# Side-chain choices in a minibinder for an Lrp/AsnC family regulator

The target is an Lrp/AsnC family transcriptional regulator from Candidatus Woesearchaeota archaeon.

Target sequence: MAAEVYILIITKYGTKKEVSEKLLNFENIENIHELYGQYDIIIKIKSESMEKLEEFIHNNIRNIPEIEATETLVISDVPKPD

Starting binder sequence: DKRDKNDSIYVLEDKDGQKVAFVLDKNGNLEIAMSVGVTAVKVVDDDGNVVGARITFPGETEPVVVEIDKDNRLRLAKPYPGYTLTFVPAQ

Predicted starting complex, target first:
């Protein structure tokens, strides 16, 4: 079952652009935005399943040393009221 | 294109650090992503257009309401003490 999430990212001071470029090299990044304020980057990632998505985060995102913190946000599939 | 500079990003945060990201495109399409336990319902007008959302944080009974204004910008419907909505422009 396909899975999509957004991830909010805090990077080490002065590394936002370097991290952004590293993230762009992953094929499963659907969108990326560099941010101002408390967070430095938000990405949207897509995977074949939640299990594969968790593997991607653990094996790839967590291995970027300039990333200080991440927060995974679940995309809402909310129905419109009738 | 992965770097869609026309998207407007907003982050709503409560006092406990729980978060909602809103991604609003130039056409008024709204995508909502949330910390686990947060729920959302989109608000639509009589024509079926999304005009906002009602966000319920865990343990709270009053929803936080956000609205898309006539300029295609997201705002809080009223002040909500303890909640911060921040516009985060794309680069």
């Amino acid at each position: 079952m396909a899975a999509e999430v957004y991830i909010l990212i805090i990077t080490k001071y002065g590394t936002k652009k370097e991290v952004s470029e590293k993230l762009l090299n992953f094929e499963n990044i659907e969108n990326i935005h560099e941010l101002y304020g408390q967070y430095d980057i938000i990405i949207k990632i897509k995977s074949e399943s939640m299990e594969k998505l968790e593997e991607f985060i653990h094996n790839n995102i967590r291995n970027i040393p300039e990333i200080e913190a991440t927060e995974t946000l679940v995309i809402s599939d909310v129905p419109k009221p009738d | 294109d992965k770097r869609d500079k026309n998207d407007s990003i907003y982050v709503l945060e409560d006092k406990d650090g729980q978060k909602v990201a809103f991604v609003l495109d130039k056409n008024g399409n709204l995508e909502i992503a949330m910390s686990v336990g947060v729920t959302a319902v989109k608000v639509v007008d009589d024509d079926g257009n999304v005009v906002g959302a009602r966000i319920t944080f865990p343990g709270e009974t009053e929803p936080v309401v956000v609205e898309i204004d006539k300029d295609n910008r997201l705002r809080l419907a009223k002040p909500y003490p303890g909640y911060t909505l921040t516009f985060v422009p794309a680069q």

All structures and effects on binding described here are computed rather than measured, so treat them as a prediction model's plausible guesses.

## Step 1: A33Y

Binder A33, in strand 3, rests against target Y6, L73 and I75. With tyrosine in its place, the design is predicted to bind far more weakly. No reliable bound arrangement emerges, so there are no new contacts to interpret. The likely problem is that an aromatic ring cannot fit where a methyl group sits. The starting design remains the current lead.

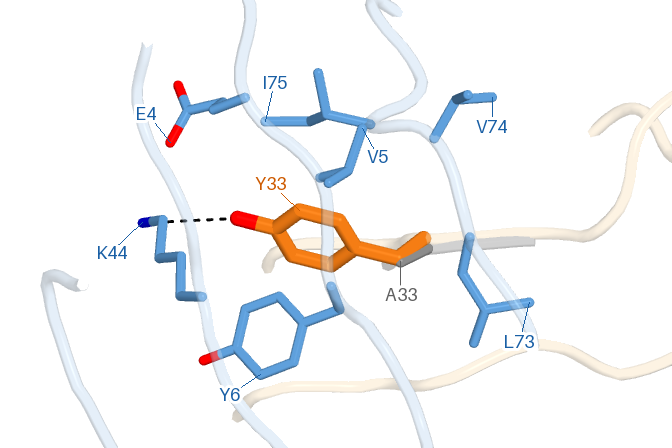
A33Y near target Y6, L73 and I75, with the old side chain in gray, the new one in orange and target residues in blue. Each close-up shows one of several predicted models, with close polar atoms joined by dashes; the text follows the consensus of the predictions, so the two can differ.

## Step 2: G48I

G48 lies in a binder loop and has no consistent contact with the target. Predicted affinity decreases with isoleucine, and the replacement is dropped. The new side chain only grazes target P81, while binder I9 loses target L35 and binder K42 loses target V78. A bulky, branched residue may strain the loop and shift how the binder sits.

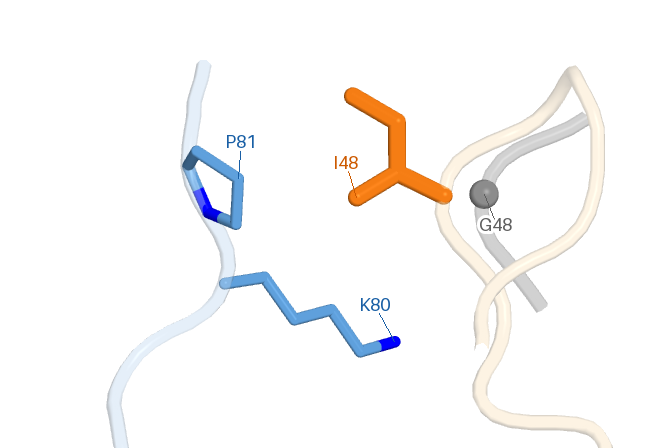
G48I beside target K80 and P81.

## Step 3: F87D

Binder F87, in strand 8, also lacks a lasting target contact. Exchanging its ring for a small, charged aspartate is predicted to boost binding, and F87D enters the current lead. The aspartate does not engage the target either, so the contacts leave this gain unexplained.

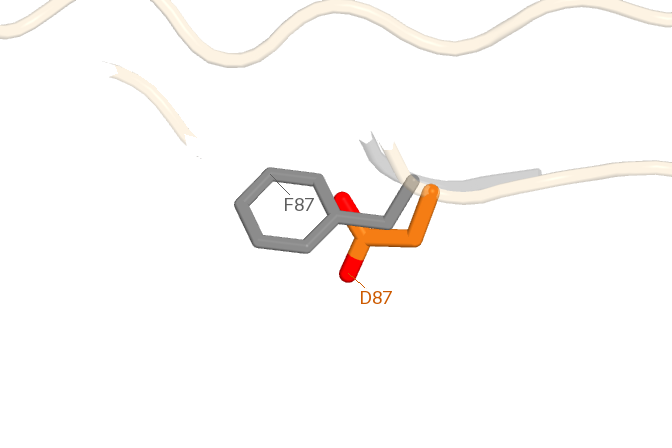
F87D, with no target residue near enough to be drawn.

## Step 4: A33V

Valine is a modest enlargement of binder A33, whose methyl group meets target Y6, L73 and I75. The variant ranks far worse than the current lead, so alanine stays. Valine touches the same residues plus target V74, and binder R3 gains a hydrogen bond to target S20. Added contacts need not mean a better fit: both valine and tyrosine probably crowd a spot where the chains approach closely.

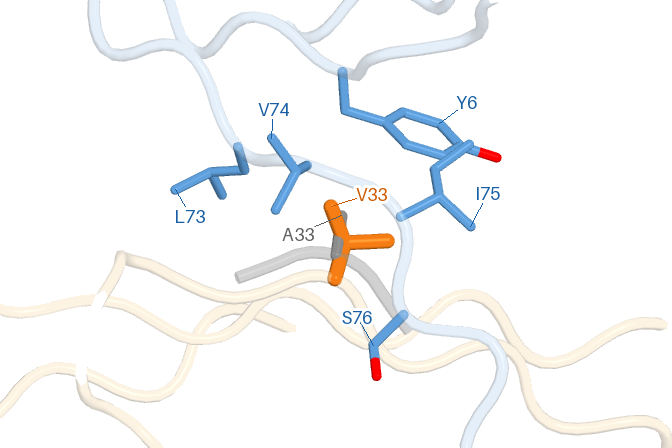
A33V among target Y6, L73, V74 and I75.

## Step 5: M34Y

Binder M34, in strand 3, forms a backbone hydrogen bond with target V74 and leans on target S76. Tyrosine leaves predicted affinity essentially unchanged and is not adopted. It preserves both interactions and adds packing on target V74, while binder V88 picks up target Y36. This position probably contributes mainly through its backbone, which either residue supplies.

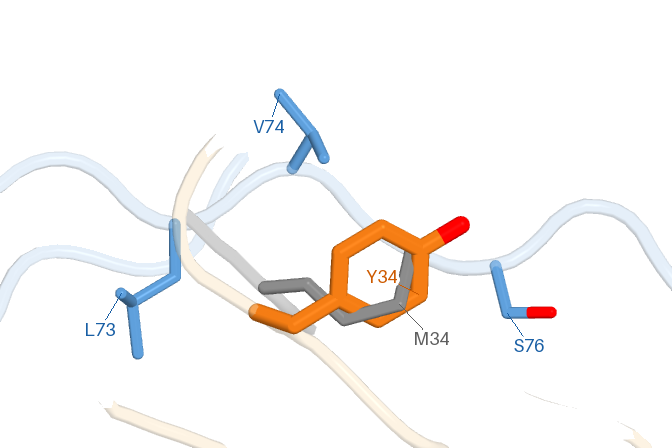
M34Y alongside target L73, V74 and S76.

## Step 6: I32V

Also in strand 3, binder I32 hydrogen-bonds to target S76, backbone to backbone. Shortened to valine, it gives a design that ranks about the same, and the current lead stands. The bond persists, suggesting that the extra carbon of isoleucine does little for the interface.

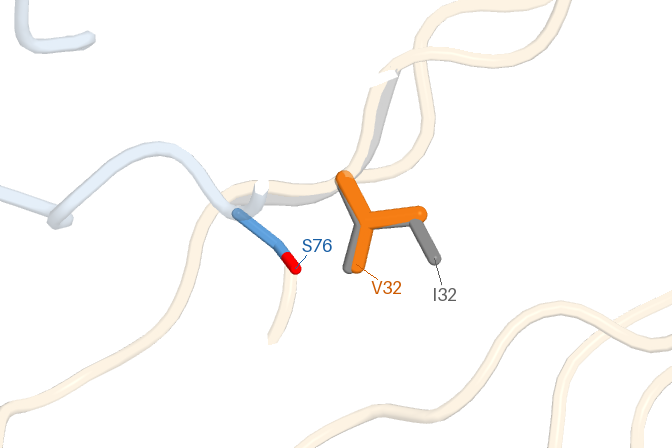
I32V next to target S76.

## Step 7: E31D

Binder E31, in strand 3, forms a salt bridge with target K44, hydrogen-bonds to target Y6 and packs against target Y6 and I75. It also lies near the like charge of target E4. The aspartate variant is predicted to bind more weakly and is set aside.

Aspartate keeps the interactions with target Y6 and K44 and no longer sits as close to E4, but it loses I75. The length of glutamate appears to matter, since the carbon stem of a charged residue can provide nonpolar packing.

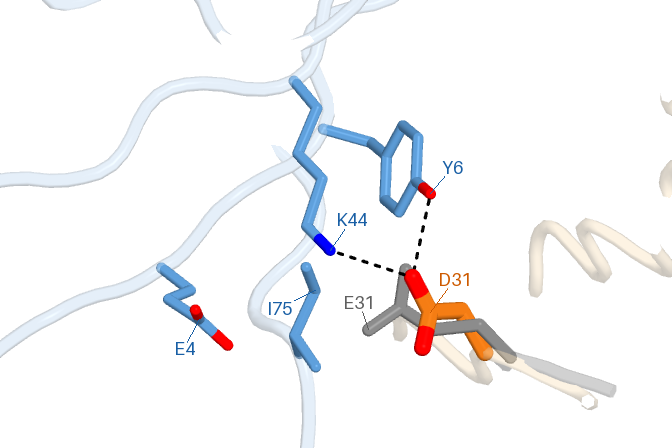
E31D with target E4, Y6, K44 and I75.

## Step 8: I9T

In strand 1, binder I9 lies against target H33 and L35. Threonine is predicted to diminish binding, so isoleucine is retained. The new residue contacts target L35 and I42, while binder V44 gains target P81 and binder V88 gains target Y36. Despite these additions, a smaller, polar side chain probably covers this largely hydrophobic patch less well.

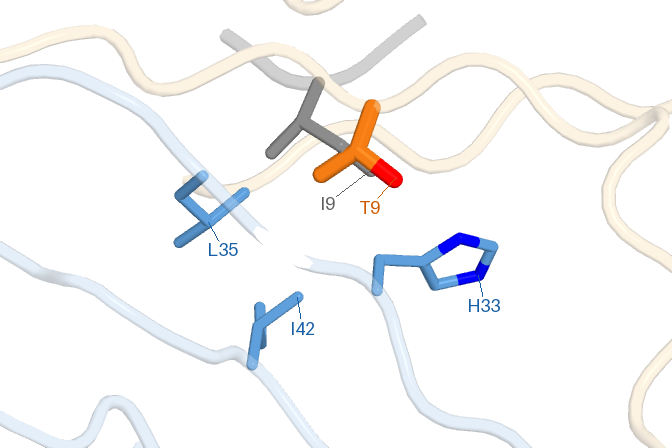
I9T facing target H33, L35 and I42.

## Step 9: D4K

Binder loop residue D4 only brushes target I32 and H33. Reversing its charge with lysine makes no appreciable difference to predicted binding, and the current lead is unchanged. Lysine packs against target N31 and H33, with a backbone hydrogen bond to the latter. These contacts may be too peripheral to add much.

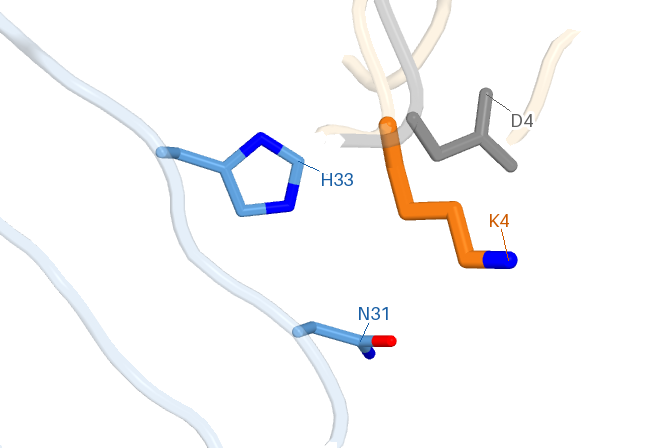
D4K near target N31 and H33.

## Step 10: R3H

In the same binder loop, R3 forms salt bridges with target E21 and E34 and rests on target L24. With histidine, predicted affinity decreases, so arginine stays. Only a faint contact with target E34 remains. Histidine is shorter and mostly neutral, and presumably lacks both the reach and the charge that these glutamates favor.

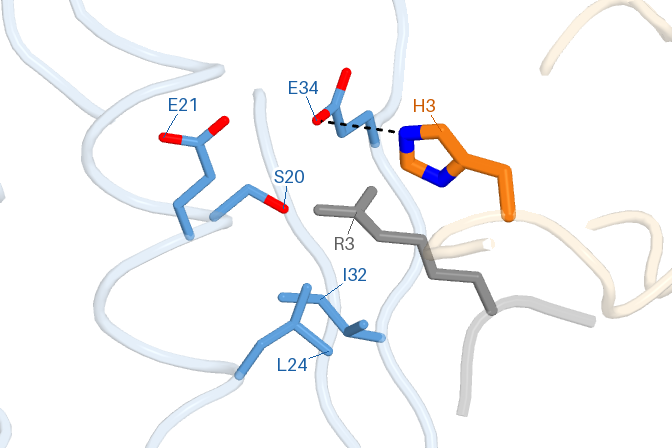
R3H with target E21, L24 and E34.

## Step 11: V36E

V36, in a binder loop, makes glancing contact with target V74. The glutamate variant ranks level with the current lead and is not carried forward. Glutamate finds no stable partner on the target, so its charge is probably accommodated by solvent.

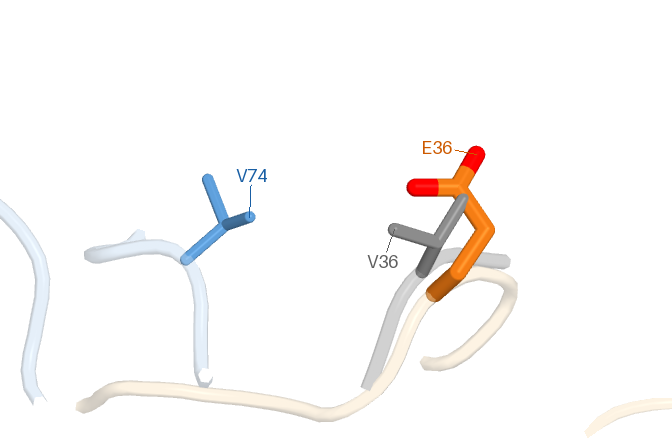
V36E beside target V74.

## Step 12: V88L

Binder V88, in the C-terminal loop, touches target L35. With leucine, the design is predicted to bind more tightly, and V88L joins F87D in the current lead.

Leucine keeps target L35 and reaches target Y39. Binder P89 gains a backbone-to-backbone hydrogen bond with target Y36, binder K19 now packs against target L73, and binder R3 hydrogen-bonds to target S20. The longer hydrophobic side chain plausibly fills this site better and settles the neighboring backbone against the target loop.

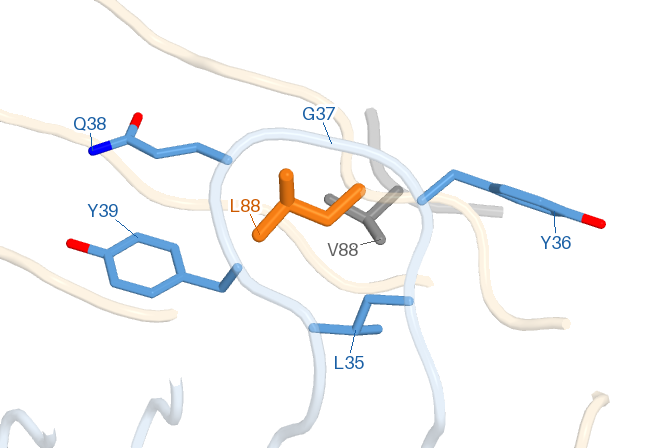
V88L with target L35, Y36, G37 and Y39.

## Step 13: G48S

In the current lead, binder loop residue G48 just skims target K80. Serine leaves predicted affinity about where it was, and glycine is kept. Serine has no persistent target contact. Set beside the isoleucine result, this suggests that the loop tolerates a small side chain more readily than a bulky one.

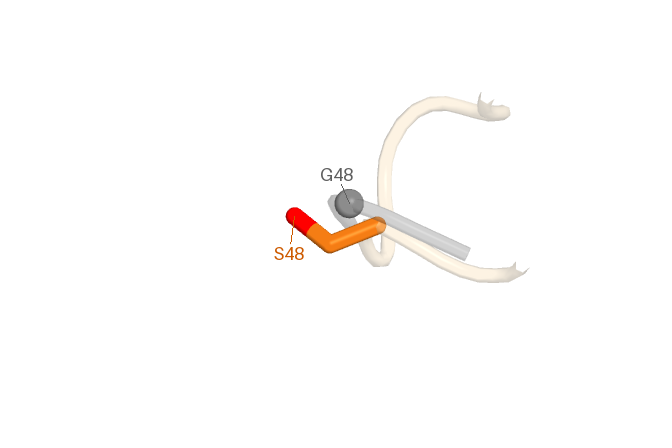
G48S, with no target residue close enough to appear.

## Step 14: D4S

Binder D4 now makes a backbone hydrogen bond to target H33 from its loop. A serine replacement ranks neither better nor worse and is not taken up. The bond disappears, leaving light contact with target I32 and H33. Since aspartate, lysine and serine fare alike, side-chain identity seems to matter little here.

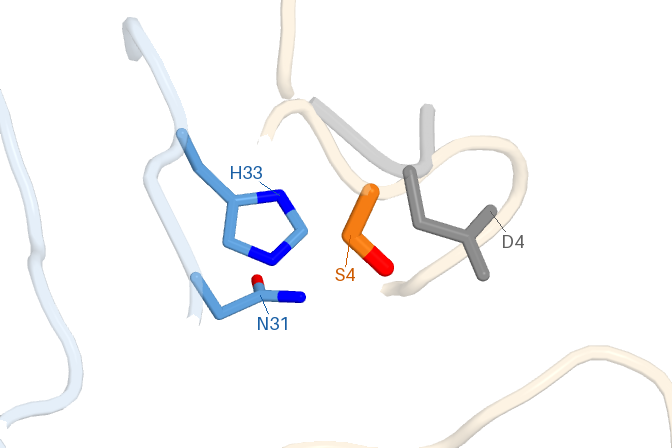
D4S near target N31 and H33.

## Step 15: A90V

Binder A90, in the C-terminal loop, has only marginal contact with target H33, E34, L35 and Y36. Predicted affinity increases with valine, and the current lead becomes F87D/V88L/A90V.

Valine packs against target H33, although binder I9 loses that contact and binder Q91 loses its hydrogen bond to target Y36. The added nonpolar packing likely outweighs these losses. Compare the same exchange at binder position 33: the value of extra bulk seems to depend on the room available.

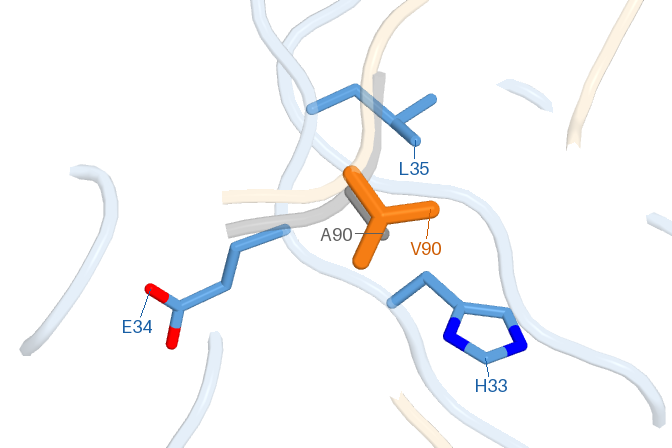
A90V alongside target H33, E34 and L35.

## Step 16: E31L

Binder E31 still makes its salt bridge to target K44 and its hydrogen bond to target Y6, and packs against target Y6 and I75. Putting leucine at this strand position is predicted to diminish binding, and glutamate remains.

Leucine retains only the packing on target Y6. Elsewhere, binder K2 gains a backbone hydrogen bond to target N31, and binder R3 loses target L24. Together with the aspartate result, this suggests that the site favors both a carboxylate and the reach of glutamate.

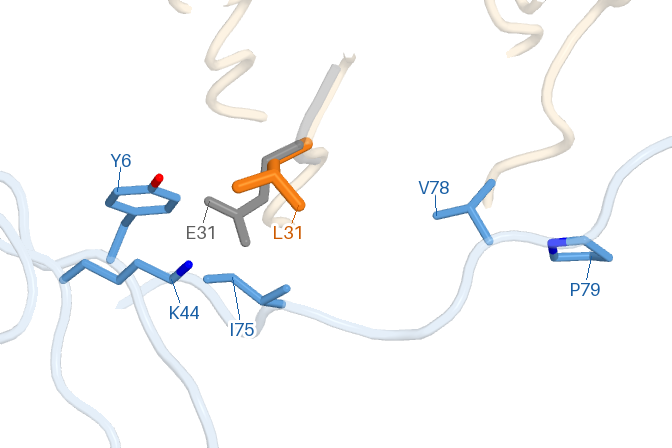
E31L with target Y6, K44 and I75.

## Step 17: K2V

Binder K2, in the N-terminal loop, lies across target L24, I29 and E30. It hydrogen-bonds to the backbone of target I29, and its own backbone pairs with that of target I32. The valine variant is predicted to bind about as tightly, so the current lead holds. Valine contacts target E30 and I32 and preserves the backbone pairing, which may be the more important interaction.

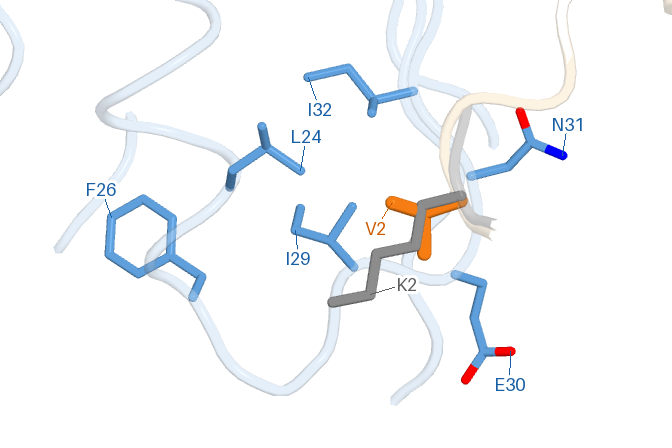
K2V among target L24, I29, E30 and I32.

## Step 18: I9Y

Binder I9, in strand 1, now sits against target L35 and I42. Tyrosine brings no clear change in predicted affinity and is not kept. It packs against target Y6, H33 and I42 and hydrogen-bonds to that histidine.

Binder K2 gains hydrogen bonds to the backbone of target L24 and F26, and binder D4 gains a backbone bond to target H33. However, binder R3 loses target L24, and binder D7 loses its hold on target H33. Gains and losses may cancel. Unlike threonine, tyrosine probably offers enough nonpolar surface for this patch.

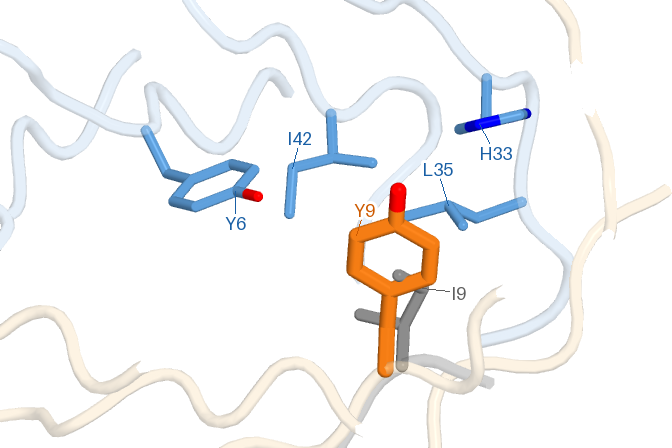
I9Y facing target Y6, H33, L35 and I42.

## The resulting design

The best design of the series carries F87D/V88L/A90V. It ranks far better than the start, and its interface is predicted with confidence.

Final binder sequence: DKRDKNDSIYVLEDKDGQKVAFVLDKNGNLEIAMSVGVTAVKVVDDDGNVVGARITFPGETEPVVVEIDKDNRLRLAKPYPGYTLTDLPVQ

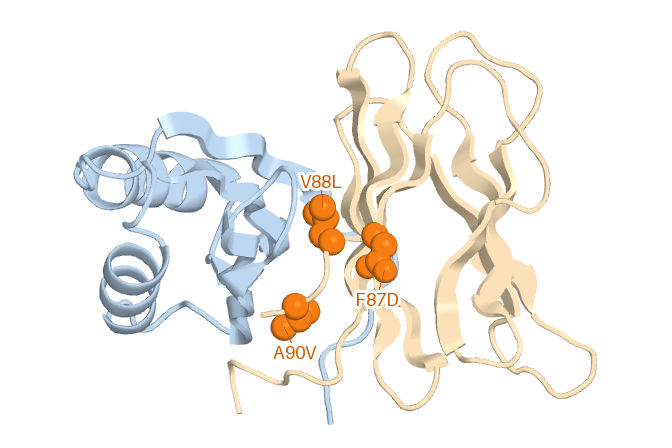
The whole final complex, with the target in pale blue, the binder in pale orange and the side chains of F87D/V88L/A90V as orange spheres.

## What this target wants from a binder

The predictions favor a binder strand that pairs with the target backbone, joining binder positions 32 and 34 to target S76 and V74. Those positions tolerate the side chains tried, but position 33 between them needs to stay small: alanine is strongly preferred to valine or tyrosine against target Y6, L73 and I75. At binder position 31, glutamate engages target Y6, K44 and I75, and neither aspartate nor leucine matches it.

Around target H33, L35, Y39 and I42, the predictions favor substantial nonpolar surface: isoleucine or tyrosine at binder position 9, leucine at 88 and valine at 90. Binder position 3 does better with a long, positive arginine near target E34 than with histidine. Aspartate is preferred to phenylalanine at binder position 87, for no reason visible in the contacts.

Binder positions 2, 4 and 36 accept the replacements tried without predicted benefit. The binder changes to avoid are extra bulk at 33, a shorter or uncharged side chain at 3 or 31, a small polar residue at 9, and a bulky, branched one at 48.